Biochemist: A tyrosine on a target helix sits between two loops of our nanobody, with lysines and acidic residues nearby. The target is a stress-response A/B barrel domain-containing protein from Dictyostelium.

Target sequence: MEESSNKSLEHIVFFMLKPFENDEMETIKKIIYEISLINGVVYCFFEKNLSERSKGYNYFLRIGLESENDLLVYQTHNSHTKLKKFLKNYEIDILILDFYIPKIYKHHPSTQNSKINKLVL

Starting nanobody: QVQLVESGGGLVQAGGSLRLSCAASGSDISKHRMGWYRQAPGKQRELVAAIYANDLTIYADSVKGRFTISRDNAKNTVYLQMNSLKPGDTAVYYCNLLETSRDGIKKYWGQGTQVTVSS

Structural biologist: That is target Y90, touched by CDR2 and CDR3. Numbering is sequential along each chain, not an antibody scheme. All structures and outcomes here are computed, with no experiment behind them.

Biochemist: The starting nanobody is the baseline until a mutant beats it. Its Y52 hydrogen-bonds to target E24 and rests against F86, N89 and Y90. Its N54, also in CDR2, hydrogen-bonds to target N89 and the K85 backbone. Could Y52F with N54D boost binding?

Structural biologist: No, predicted binding falls sharply, and no reliable complex emerges. Losing the hydroxyl or replacing the amide with an acid could each break hydrogen bonds.

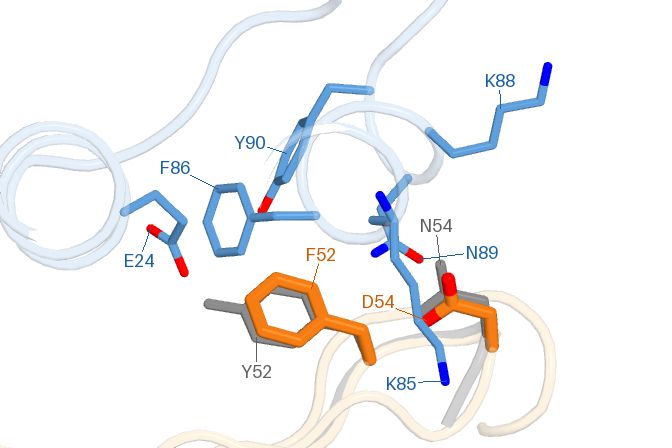
Y52F and N54D overlaid on the baseline pose, with old side chains gray, new ones orange, and target E24, K85, F86, K88, N89 and Y90 blue. Throughout, dashed lines are the polar contacts of just the one model drawn; the discussion ignores those that don't recur across predictions.

Biochemist: Binder D103, in CDR3, only grazes target P19. How would binding shift with D103N and Y52F?

Structural biologist: It is predicted to weaken greatly, again without a credible pose. The shared Y52F is the natural suspect, though neither mutant isolates it.

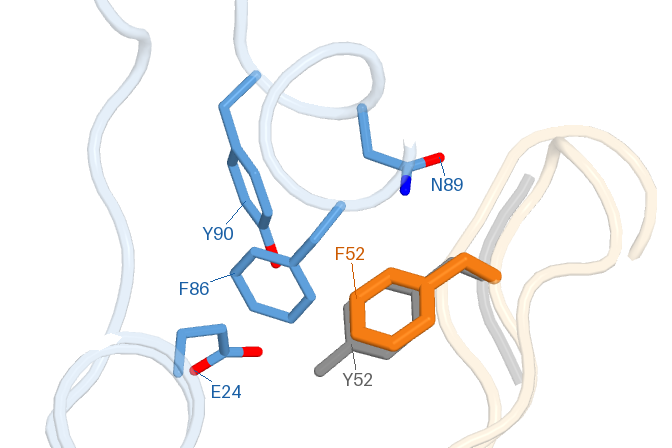
Y52F beside target E24, F86, N89 and Y90.

Biochemist: Binder R102, in CDR3, lies against target I92. Does R102Y with Y52K favour or disfavour binding?

Structural biologist: The pair strongly disfavours binding in the prediction, and the nanobody's placement is uncertain. Lysine may be a poor substitute for an oxygen-tipped side chain at 52, but R102Y could also contribute.

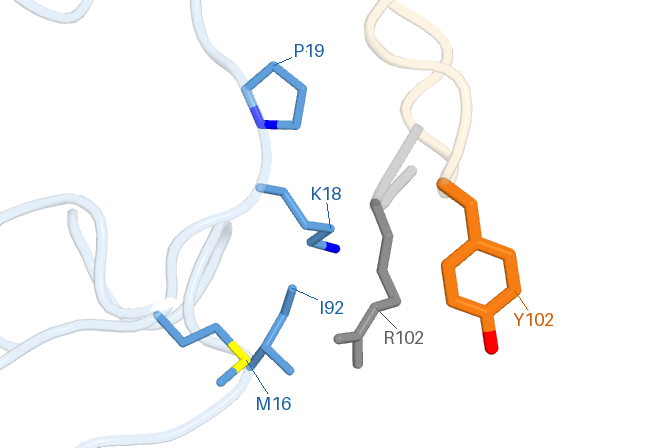
R102Y overlaid on the baseline pose near target M16, K18, P19 and I92.

Biochemist: Binder N54 bonds to target K85 and N89, while binder G104 skims target P19. Do N54L and G104D give better affinity than the baseline?

Structural biologist: No, much poorer predicted affinity. L54 hardly reaches target K85, and D104 still only skims P19. Binder T100 also loses its packing on that proline. Leucine cannot make the amide's hydrogen bonds, which plausibly explains part of the drop.

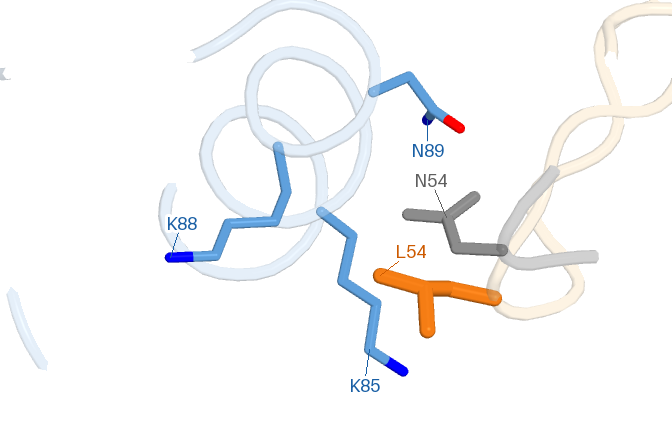
N54L beside target K85, K88 and N89.

Biochemist: In CDR3, T100 nestles against target K18, P19 and Y90, and I105 covers target P19, F20 and E21. What happens with T100L plus I105M?

Structural biologist: Modelled binding goes far down. M105 keeps the same partners, but L100 retains only Y90. Binder Y52 switches its hydrogen bond from target E24 to Y90, and binder L47 leaves target D23. The larger leucine may be nudging the interface out of position.

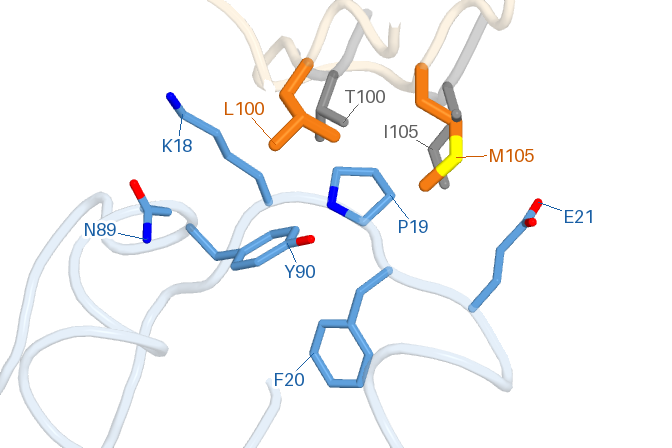
T100L and I105M with target K18, P19, F20, E21 and Y90.

Biochemist: R33, in CDR1, forms a salt bridge with target E24. Tell me whether R33Q loses or gains affinity when paired with N54R, which replaces the amide holding target K85 and N89.

Structural biologist: It loses a great deal of predicted affinity, leaving no dependable pose. Glutamine gives up the charge pairing, and arginine may be repelled by target K85 and K88. Either could be responsible.

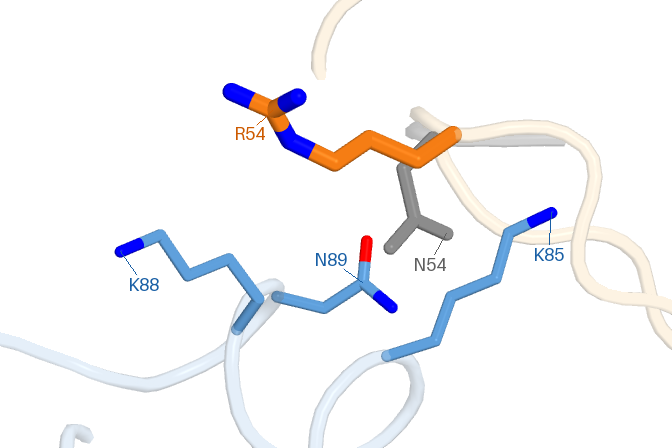
N54R overlaid on the baseline pose near target K85, K88 and N89.

Biochemist: Could T100E alone boost binding, given that the threonine touches target K18 as well as P19 and Y90?

Structural biologist: No, it is expected to reduce binding severely, and no convincing complex forms. The spot may be too snug for a longer, charged side chain, despite the neighbouring lysine.

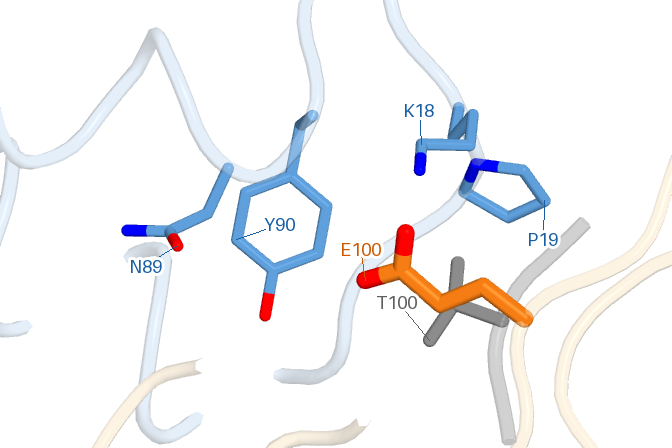
T100E overlaid on the baseline pose near target K18, P19, N89 and Y90.

Biochemist: L98, in CDR3, scarcely reaches target E21 and E24, while I105 lies along target P19 to E21. How would binding shift with L98K and I105M?

Structural biologist: It is predicted to strengthen, so both mutations enter the baseline. K98 forms salt bridges with target E21, D23 and E24, while M105 packs against E21. Binder T100 gains a hydrogen bond to the target P19 backbone, although binder Y52 lets go of E24. A positive charge in that acidic cluster is the likeliest benefit, but it is not tested alone.

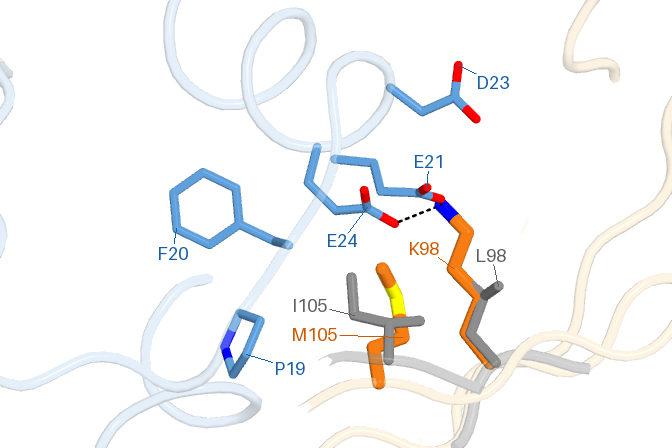
L98K and I105M with target P19, F20, E21, D23 and E24.

Biochemist: Binder T100 now has that backbone bond and still touches target K18 and Y90. Comment on whether T100R favours or disfavours binding.

Structural biologist: It heavily disfavours modelled binding, with no trustworthy pose. Both charges fare badly here, as does the mutant carrying leucine, suggesting that size is the constraint.

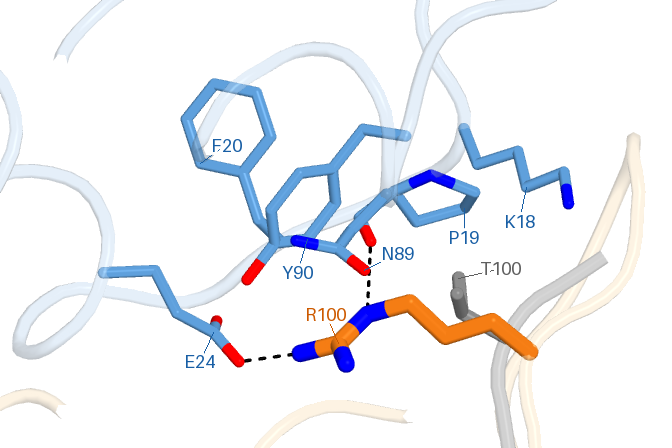
T100R among target K18, P19, F20, E24, N89 and Y90.

Biochemist: Binder R33 pairs with target E24, and L56, in CDR2, leans on target K85 and F86. Do R33K and L56K give better affinity?

Structural biologist: No, far poorer computed affinity. K33 bridges to target D23 and E24, but K56 finds no lasting partner, and the binder's framework Y37 loses its hydrogen bond to D23. I suspect the cost lies partly in trading hydrophobic packing for a positive charge beside target K85.

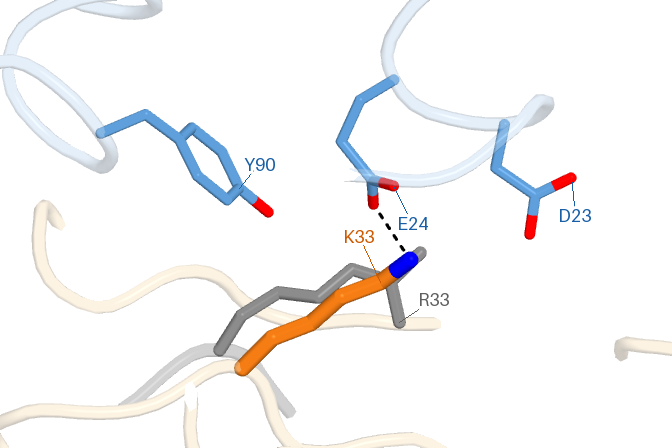
R33K near target D23, E24 and Y90.

Biochemist: Binder Y52 currently rests on target F86, N89 and Y90, and binder R102 on target I92. What happens with Y52N and R102E?

Structural biologist: Expected binding goes down steeply, and the pose is unresolved. Asparagine may be too short to reach the tyrosine's partners, but its effect cannot be separated from the charge reversal at 102.

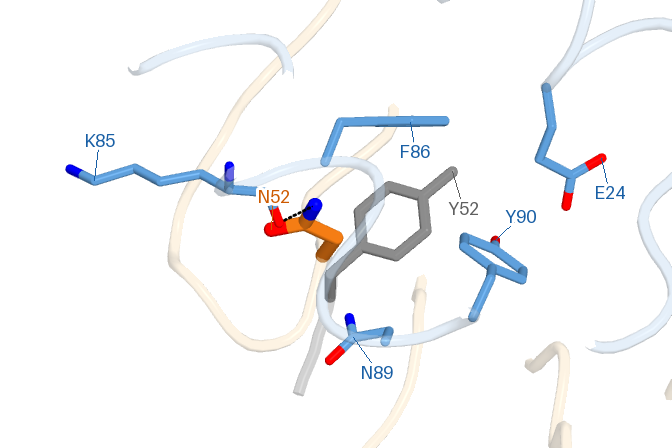
Y52N beside target E24, K85, F86, N89 and Y90.

Biochemist: Return to binder L56, against target K85 and F86. Does L56F lose or gain affinity?

Structural biologist: It gains predicted affinity and joins the baseline. F56 keeps both partners and reaches target K82. Binder Y52 regains its hydrogen bond to target E24, and binder R33 adds a salt bridge to target D23. The broader ring probably covers more of F86 and the lysines' hydrocarbon stems.

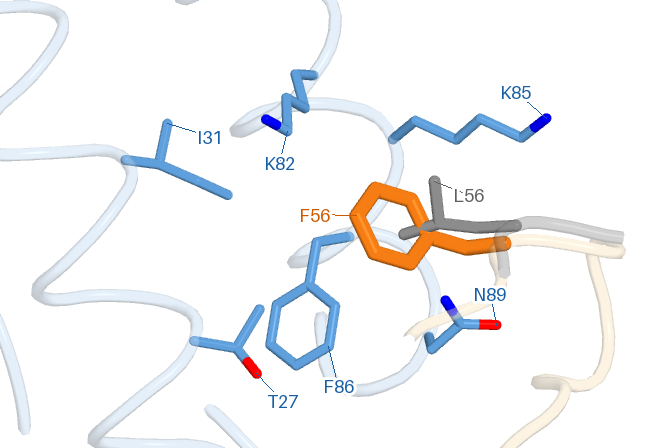
L56F with target T27, I31, K82, K85 and F86.

Biochemist: Binder F56 now spans target K82, K85 and F86, while K107, in CDR3, forms a salt bridge with target E21. Could F56L with K107P boost binding?

Structural biologist: No, the prediction is reduced binding. L56 gives up K82, P107 makes no stable contact, and binder Y52 leaves target E24 again. Undoing the phenylalanine probably costs something, and the missing salt bridge may add to it.

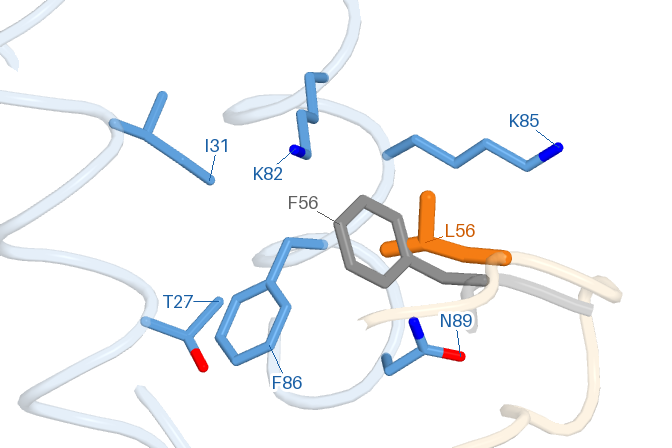
F56L with target T27, I31, K82, K85 and F86.

Biochemist: Binder D55 just brushes target K85. How would binding shift with D55S and F56P, which replaces the ring lying on that helix?

Structural biologist: It is expected to weaken greatly. S55 has no persistent contact, P56 touches only K85, and binder N54 stops packing against that lysine. Proline offers less surface and may distort CDR2, though losing the acid could matter too.

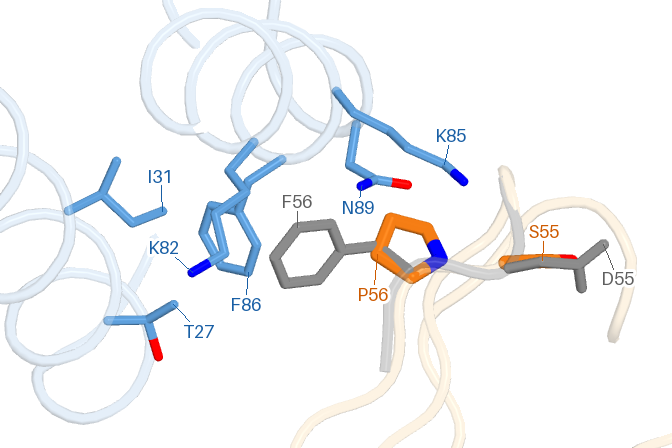
D55S and F56P near target K82, K85, F86 and N89.

Biochemist: S101, in CDR3, makes only glancing contact with target K18 and P19. Does S101K favour or disfavour binding?

Structural biologist: Neither: predicted binding is about level, so the baseline keeps serine. The lysine is equally peripheral, probably leaving its charge in solvent.

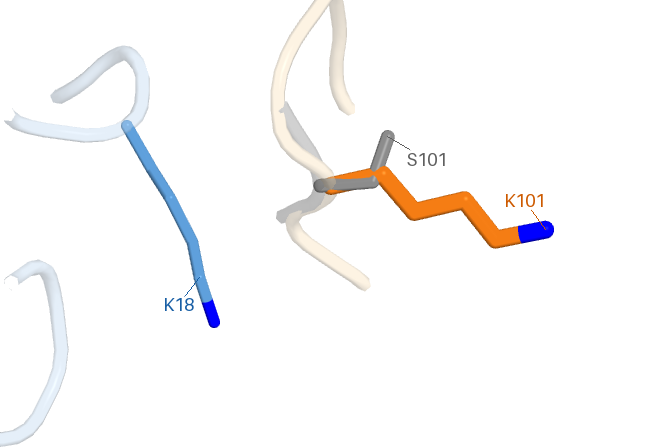
S101K near target K18.

Biochemist: Binder Y52 hydrogen-bonds to target E24 and lies against F86, N89 and Y90. I58, also in CDR2, hardly meets target T27. Do Y52E and I58V give better affinity than the baseline?

Structural biologist: Yes, better predicted affinity, and both are kept. E52 leaves E24 but preserves the other packing and hydrogen-bonds to Y90, while V58 settles onto T27. Binder R33 loses its bridge to target D23 but packs against E24. Glutamate may supply both reach and a hydrogen-bonding oxygen, as tyrosine does, although neither mutation can take sole credit.

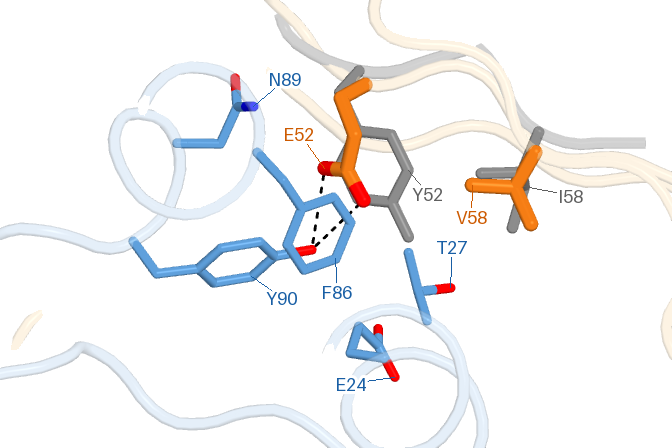
Y52E and I58V with target E24, T27, F86, N89 and Y90.

Biochemist: Which design comes out best overall?

Structural biologist: The one carrying Y52E, L56F, I58V, L98K and I105M. Its predicted binding is far better than the starting nanobody's, and its interface is confidently modelled.

Final sequence: QVQLVESGGGLVQAGGSLRLSCAASGSDISKHRMGWYRQAPGKQRELVAAIEANDFTVYADSVKGRFTISRDNAKNTVYLQMNSLKPGDTAVYYCNLKETSRDGMKKYWGQGTQVTVSS

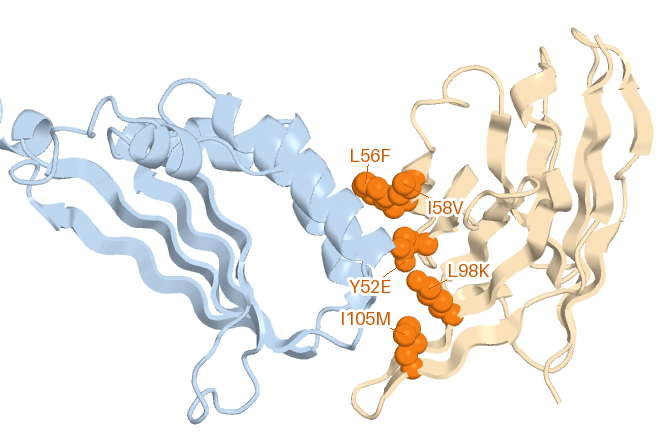
The whole final complex, with the target pale blue, the binder pale orange and the mutated side chains as orange spheres.

Biochemist: So what does this target want from a binder?

Structural biologist: The predictions favour positive charge facing target E21 and E24, supplied by binder R33, K98 and K107, with framework Y37 hydrogen-bonding to target D23. Along the target helix from K82 to Y90, they favour a CDR2 with an aromatic ring at 56, a hydrogen-bonding asparagine at 54, and a long, oxygen-tipped side chain at 52, best as glutamate paired with valine at 58. Against target K18, P19 and Y90, they favour a small, polar threonine at binder position 100.

They argue against larger residues at 100, whatever the charge. Less firmly, because those mutations come in pairs, they also discourage lysine or proline at 56, replacing N54 or K107, and phenylalanine, lysine or asparagine at 52.